The target is a mobilization protein from Lactobacillales, or possibly one domain of it.

Target sequence: MAHLKKNTRGAVPGLAVHFERKTDHHTNKEIDVSKTYLNQELLADGSDMLSRFNARLNDVYCMQRDDVKALATWIVTLPEELAEAPYEQQSAFFEETTNFLNERYGQENTVAAVMHYDETTPHLHYAFVPVVFDNKKSRYKVSAKEVLTRHDLQTFHDDLDQDLKRCCYNDQ

Starting minibinder: SSEAEKQARIASLKAELQPLIKLQIALRQGRRELAKSDEASDEALAEYDTARSASVKEFDRLPAELEKVLAQ

In silico complex, binder last:
């Protein structure tokens, strides 16, 4: 199961704290801190979510209004058939999901891909800046509306399922 | 036996697990990149699979040990 959320610039620092577990106080009472060591960032560049977000926004056009949806997040939950699988197989599912999302939305737009195992069900937080090329202005711009269309959302689950059937389960 | 020794053991086990997680990710990524290249061969891909299997075996041992320590 996967859920999309759209976020303003103002929400990004709080999301980064949550994704990266940067505080001892968790508002989510269901966090099991004994499992937090299993969490892993999949982007291997030594940076953090907020730095990546600011860097991408500096490279593309984004309107300055506070209500612009400048960050999109997918939450992808571990499928039921993998619930009893070894950690390595569960991790491989999230890694291939990240590869799929990078191809779908552009790897240069990705600002976080964090696996969480310390809540009720393992899940992936995938965060990206929704960027599209503006043919009239000949520049890249932020537009959640133009990236996250009805067609994109309606085809998402089937496209992901097809990608996973080719890749994830055969590499174990 | 003391609480301090238990917490030190837990921290040590967690510290052993993190490099294994990162290694498994790196081996999967390396295998994916090799499979796309002109240099892919069954033998070269099998070297990644062997290294990944060894890392998975060691990883599977450590979480069981951690659960035993936490149950004490």
């Amino acid at each position: 199961m996967a859920h999309l959320k759209k976020n303003t610039r103002g929400a990004v620092p709080g999301l980064a704290v949550h994704f990266e577990r940067k505080t001892d106080h968790h508002t989510n009472k269901e966090i099991d801190v004994s499992k937090t060591y299993l969490n892993q960032e999949l982007l291997a560049d030594g940076s953090d979510m907020l730095s990546r977000f600011n860097a991408r926004l500096n490279d593309v056009y984004c309107m300055q209004r506070d209500d612009v949806k400048a960050l999109a997040t997918w939450i992808v939950t571990l499928p039921e058939e993998l619930a009893e699988a070894p950690y390595e197989q569960q991790s491989a599912f999230f890694e291939e999901t990240t590869n799929f999302l990078n191809e779908r939305y552009g790897q240069e737009n990705t600002v976080a891909a964090v696996m969480h195992y310390d809540e009720t069900t393992p899940h992936l937080h995938y965060a990206f800046v929704p960027v599209v090329f503006d043919n009239k202005k000949s520049r890249y711009k932020v537009s959640a509306k133009e990236v996250l269309t009805r067609h994109d959302l309606q085809t998402f689950h089937d496209d992901l399922d097809q990608d996973l059937k080719r890749c994830c389960y055969n590499d174990q | 036996s003391s609480e301090a020794e238990k917490q030190a053991r837990i921290a040590s086990l967690k510290a052993e697990l993190q490099p294994l997680i990162k290694l498994q990710i790196a081996l999967r990524q390396g295998r994916r990149e090799l499979a796309k290249s002109d240099e892919a061969s069954d033998e070269a891909l099998a070297e990644y699979d062997t290294a990944r299997s060894a890392s998975v075996k060691e990883f599977d041992r450590l979480p069981a040990e951690l659960e035993k320590v936490l149950a004490q």

All structures and binding effects described here are computed, and none has been measured.

## Mutant 1: Q24I and L70Q

Binder Q24, in helix 1, only grazes target E88. Binder L70, in helix 2, has similarly faint contact with target S34. With Q24I and L70Q together, predicted affinity rises, and this mutant becomes the current lead.

The new side chains brush the same target residues as before, so the contacts do not explain the gain. Neither mutation can be credited separately.

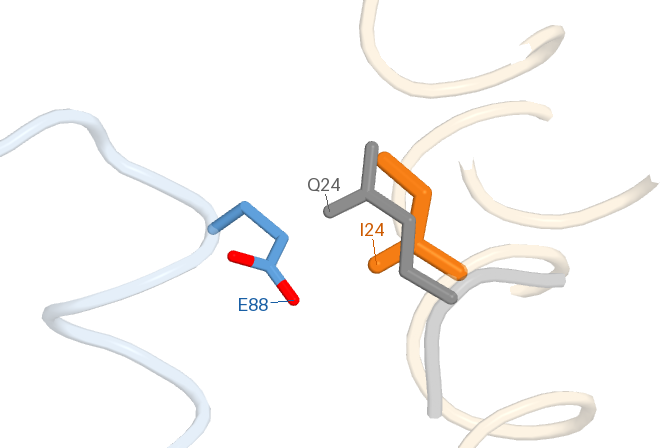
Q24I beside target E88, with the old side chain in gray, the new one in orange and target residues in blue. These views use one predicted model apiece and draw its polar contacts as dashes; the discussion ignores those that don't recur across predictions.

## Mutant 2: K14I and R28I

Both mutations lie in helix 1. Binder K14 rests against target Y37. Binder R28 forms salt bridges with target E88 and E95, hydrogen-bonds to S91, and lies against A92 and E95. The predicted effect is strongly negative, and the lead is unchanged.

The mutant cannot be placed on the target with confidence. Isoleucine is shorter than lysine or arginine and branches next to the backbone, so it may lack the reach and flexibility needed at one or both sites.

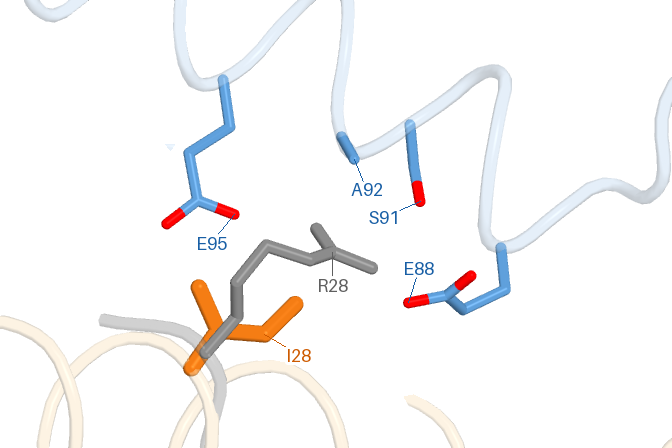
R28I, overlaid on the lead's pose, with target E88, S91, A92 and E95.

## Mutant 3: R28M

Here binder R28, with its salt bridges to target E88 and E95 and its hydrogen bond to S91, changes alone to methionine. R28M is computed to be favorable and is carried forward.

M28 lies against target E88, A92 and E95, while binder R32 gains a salt bridge to E95. The charge at position 28 is therefore dispensable in the model. A flexible, unbranched side chain probably suits the nonpolar surface offered by the alanine and the glutamate stems, with R32 taking over the pairing with E95. Lost charge at 28 is thus an unlikely explanation for mutant 2 by itself.

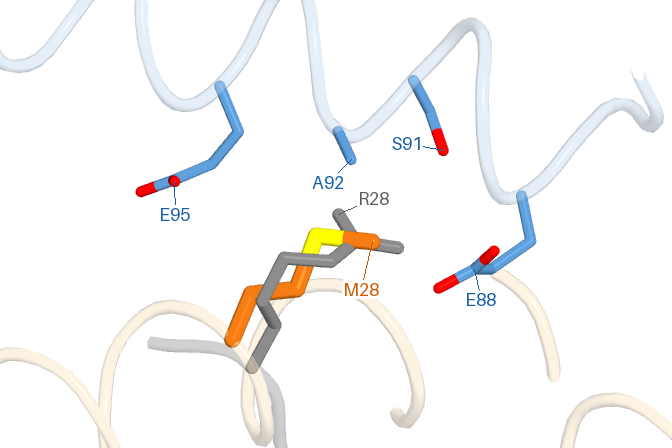
R28M with target E88, S91, A92 and E95.

## Mutant 4: I21E and R32T

In helix 1, binder I21 nestles against target L38, Q40 and Y87. Binder R32 pairs with target E95 and E96 and touches N99. This mutant ranks far worse than the current lead.

No reliable binding pose emerges. I21E brings a charge to a largely hydrophobic contact, where shedding water would be costly, and R32T removes the charge that complements the acidic target helix. Either could account for the result.

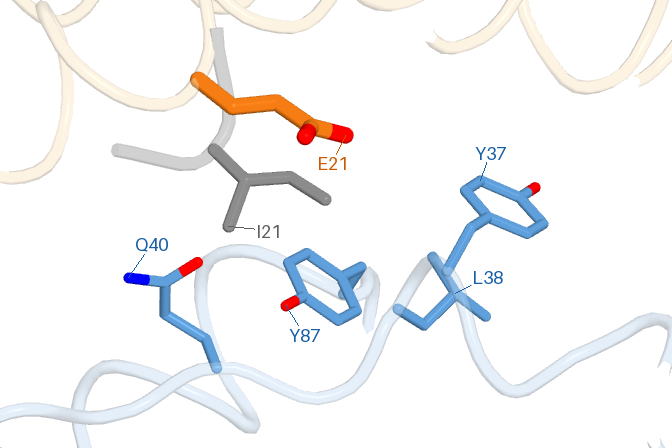
I21E, overlaid on the lead's pose, with target Y37, L38, Q40 and Y87.

## Mutant 5: K22L and V56I

Binder K22, in helix 1, makes marginal contact with target Q40, and binder V56, in helix 2, sits against target E88. Predicted affinity falls sharply, and both mutations are dropped.

The model finds no convincing arrangement for the complex. The extra carbon of isoleucine might crowd E88, or leucine might suit the polar surroundings of Q40 poorly. The pair does not distinguish these possibilities.

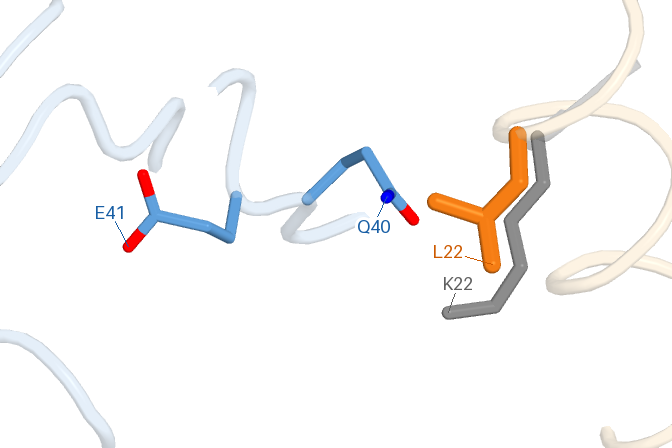
K22L, overlaid on the lead's pose, with target Q40 and E41.

## Mutant 6: F59Y

Binder F59, in helix 2, leans on target Y87. F59Y keeps the ring and adds a hydroxyl. The mutation is expected to reduce affinity greatly, so F59 stays.

The mutant has no dependable pose, and here a single mutation is responsible. A plausible reading is that the ring occupies a snug, nonpolar space with no room or hydrogen-bonding partner for the hydroxyl.

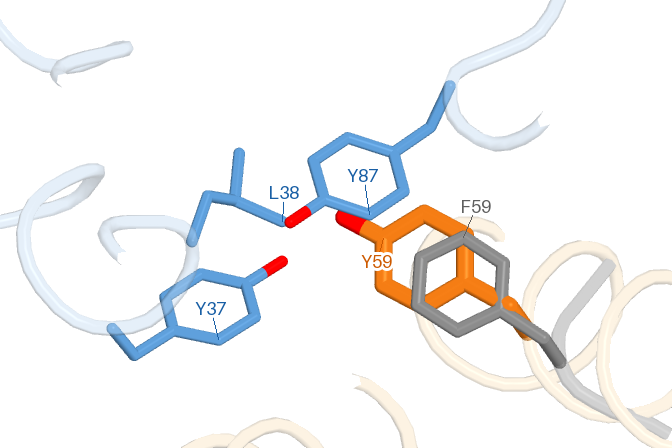
F59Y, overlaid on the lead's pose, with target Y37, L38 and Y87.

## Mutant 7: Q29R

Binder Q29, in helix 1, hydrogen-bonds to the backbone of target L42 and lies against target E95. Q29R ranks worse and is not kept.

R29 preserves both interactions and adds a salt bridge to E95. Elsewhere, binder Q18 gains a hydrogen bond to the target Y37 backbone and binder I25 reaches E95, but binder I21 loses target L38 and binder M28 loses target E88. The larger side chain may shift the helix at the expense of packing. Since binder R32 already pairs with E95, another positive charge may add little.

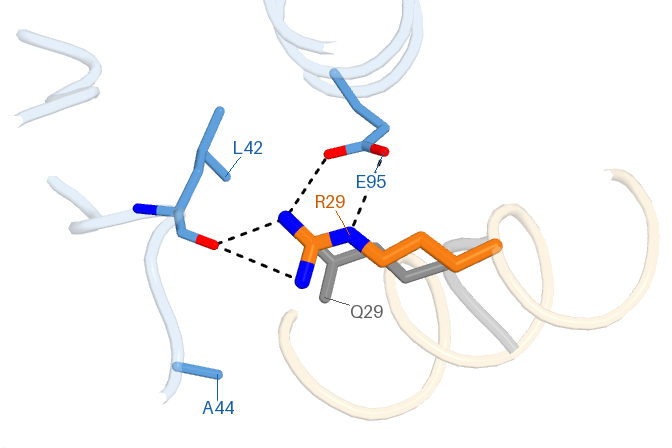
Q29R with target L42, A44 and E95.

## Mutant 8: L66K and Q70L

In helix 2, binder L66 presses against target Y37, and binder Q70 skims target S34. Q70L restores the starting residue. Together, the mutations are computed to be highly unfavorable, and the lead stands.

The position of the binder becomes uncertain. L66K is the likelier cause, because it replaces a hydrophobic partner of the Y37 ring with a charged one, whereas the starting design accommodates L70. Neither is tested alone, however.

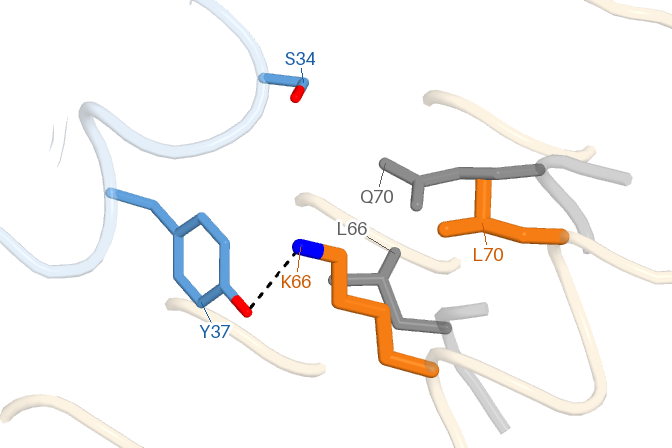
L66K and Q70L with target S34 and Y37.

## Mutant 9: L17P

Binder L17 contacts target Y37 from within helix 1. L17P ranks far below the current lead and is discarded.

P17 still touches Y37, and binder Q18 gains a hydrogen bond to that residue's backbone. However, binder K14 and L66 both lose Y37, and binder M28 loses target E88. Proline cannot donate a helical backbone hydrogen bond, so it probably distorts helix 1 and loosens the cluster around the tyrosine.

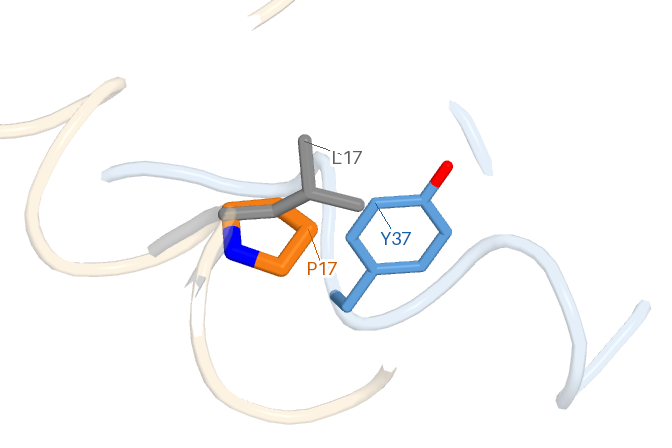
L17P beside target Y37.

## Mutant 10: R52H

Binder R52 reaches from helix 2 to form a salt bridge with target E88. With R52H, predicted affinity falls steeply, so the arginine is retained.

H52 makes no lasting contact with the target. Binder M28 also loses E88, and binder D60 now lies near that glutamate, negative charge beside negative charge. Histidine, being shorter and mostly neutral, probably cannot hold E88 or offset its charge. The loss may matter especially because position 28 no longer supplies an arginine.

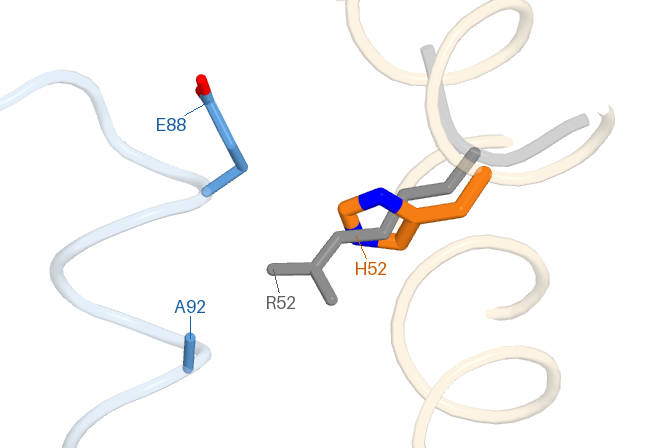
R52H with target E88 and A92.

## Mutant 11: L17F and K22L

These helix 1 mutations replace binder L17, which rests on target Y37, and binder K22, at the fringe of target Q40. The predicted effect is large and negative, and neither is adopted.

No trustworthy pose is obtained. Phenylalanine may be too bulky for the cluster around Y37. K22L also appears in mutant 5, with a similar result, which casts suspicion on it without isolating its effect.

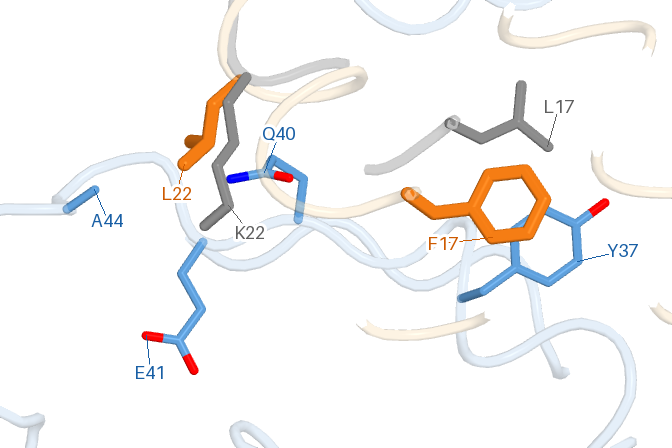
L17F and K22L with target Y37, Q40, E41 and A44.

## Mutant 12: P63H

Binder P63 sits in helix 2 and has no persistent contact with the target. P63H is expected to enhance affinity greatly, and this mutant takes over as the current lead.

H63 hydrogen-bonds to target Y37, and binder Q18 gains a hydrogen bond to the Y37 backbone. Histidine can offer the tyrosine a polar partner, which proline's side chain cannot. Removing a proline may also make helix 2 more regular, and both effects could contribute.

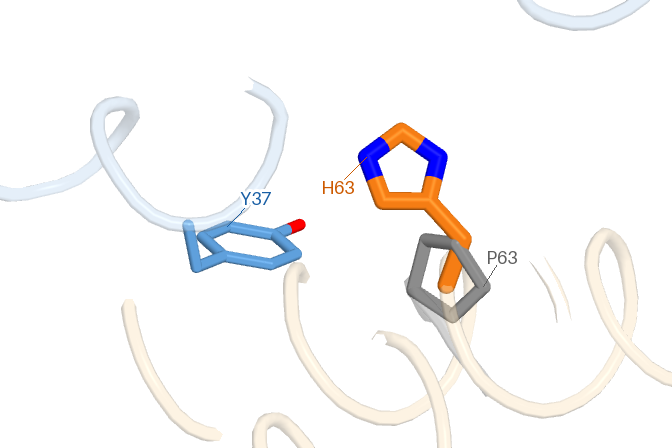
P63H beside target Y37.

## Mutant 13: Q18V and I25M

In helix 1, binder Q18 lies against target Y37 and hydrogen-bonds to its backbone, while binder I25 contacts target Q40 and L42. The pair is computed to be unfavorable and is left behind.

V18 still touches Y37 but cannot make the hydrogen bond. M25 keeps Q40 and L42 and extends to target S91 and M115, while binder K22 loses contact with Q40. The wider reach of methionine apparently does not compensate for the losses, though M25 might itself fit poorly.

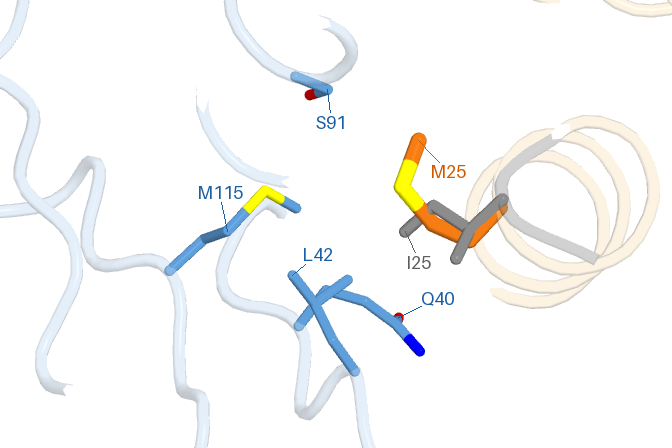
I25M with target Q40, L42, S91 and M115.

## Mutant 14: D38S

Binder D38 lies in the loop between the helices, without regular target contact. D38S leaves predicted affinity essentially unchanged, and the lead keeps D38.

S38 also stays clear of the target, which likely explains the neutral result. The hydrogen bond from binder Q18 to the target Y37 backbone disappears at no evident cost, a reason not to blame mutant 13 on that bond alone.

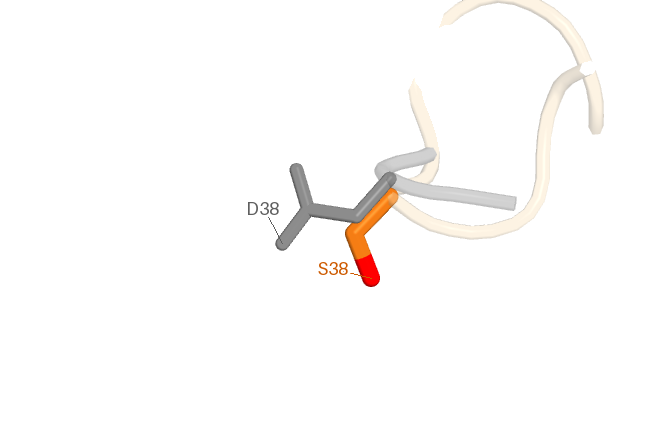
D38S, with no target residue near enough to draw.

## Mutant 15: S41T and S55A

Neither binder S41, in the loop, nor binder S55, in helix 2, engages the target consistently. The mutant ranks about level with the current lead, which stays in place.

T41 and A55 form no stable target contacts either. Modest substitutions at these positions appear to be tolerated.

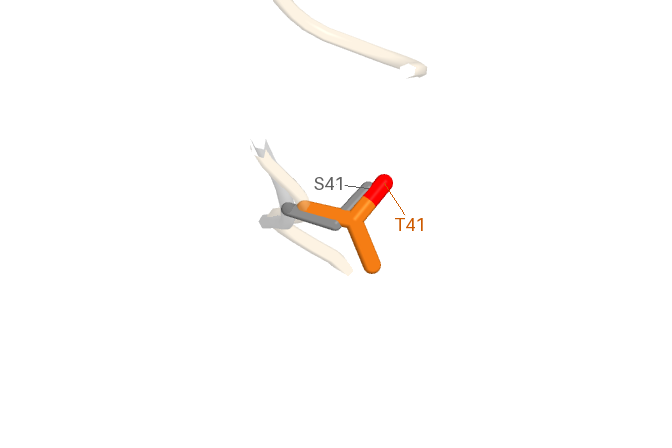
S41T, with no target residue near enough to draw.

## Mutant 16: E47R and V56A

In helix 2, binder E47 has no sustained target contact, and binder V56 sits against target E88. Predicted affinity rises, and both mutations enter the lead.

R47 remains off the interface, and A56 still touches E88. Binder I24 now settles against E88 as binder M28 loses it, and binder K22 trades its packing on target Q40 for a hydrogen bond. Alanine favors helices and may leave more room around E88, consistent with possible crowding by V56I in mutant 5. E47R might instead help through long-range attraction to the acidic target surface. The two contributions cannot be separated.

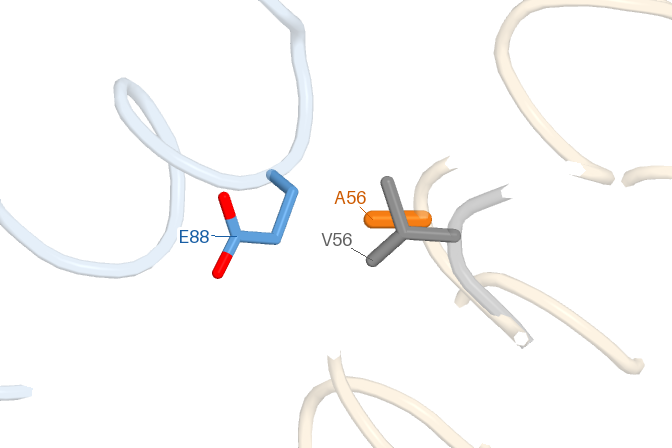
V56A beside target E88.

## What this target wants from a binder

Mutant 16 is the best design overall and ranks far better than the start, with a confidently predicted interface. It carries Q24I, R28M, E47R, V56A, P63H and L70Q.

Final sequence: SSEAEKQARIASLKAELQPLIKLIIALMQGRRELAKSDEASDEALARYDTARSASAKEFDRLHAELEKVQAQ

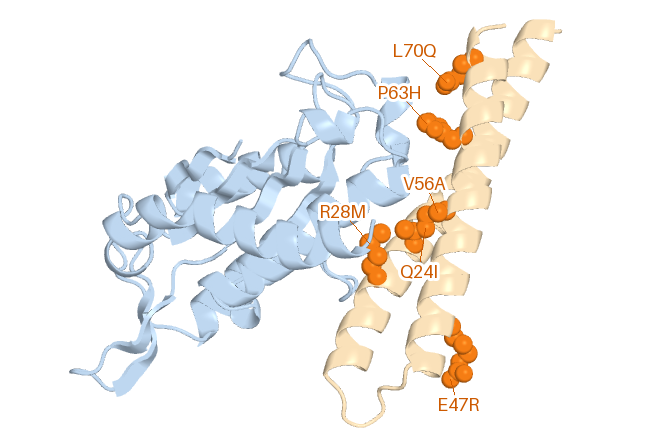
The final complex, with the target in pale blue, the binder in pale orange and side chains that differ from the start as orange spheres.

Around target Y37, the predictions favor leucines at binder positions 17 and 66, flanked by K14 and Q18, which touch the tyrosine and hydrogen-bond to the target backbone. They also strongly favor histidine over proline at binder position 63. Its hydrogen bond to Y37 is not among the final design's contacts, so the benefit may lie partly in helix shape.

Across target L38, Q40, L42 and Y87, the predictions favor the hydrophobic binder residues I21, I25 and F59. Polar side chains border this patch, with binder K22 hydrogen-bonding to Q40 and binder Q29 to the L42 backbone.

Along the acidic target helix, the favored design places binder R52 against E88 and binder R32 against E95, E96 and N99. Uncharged binder residues supply the packing: I24 and a small A56 at E88, and a flexible M28 over S91, A92 and E95.

The single mutations argue against proline at binder position 17, tyrosine at 59, histidine at 52 and arginine at 29. Less certainly, the paired mutations argue against charges at 21 and 66, leucine at 22, and extra bulk at 17 or 56. Overall, the predictions favor closely fitted hydrophobic contacts and a few well-placed arginines over simply adding positive charge to the interface.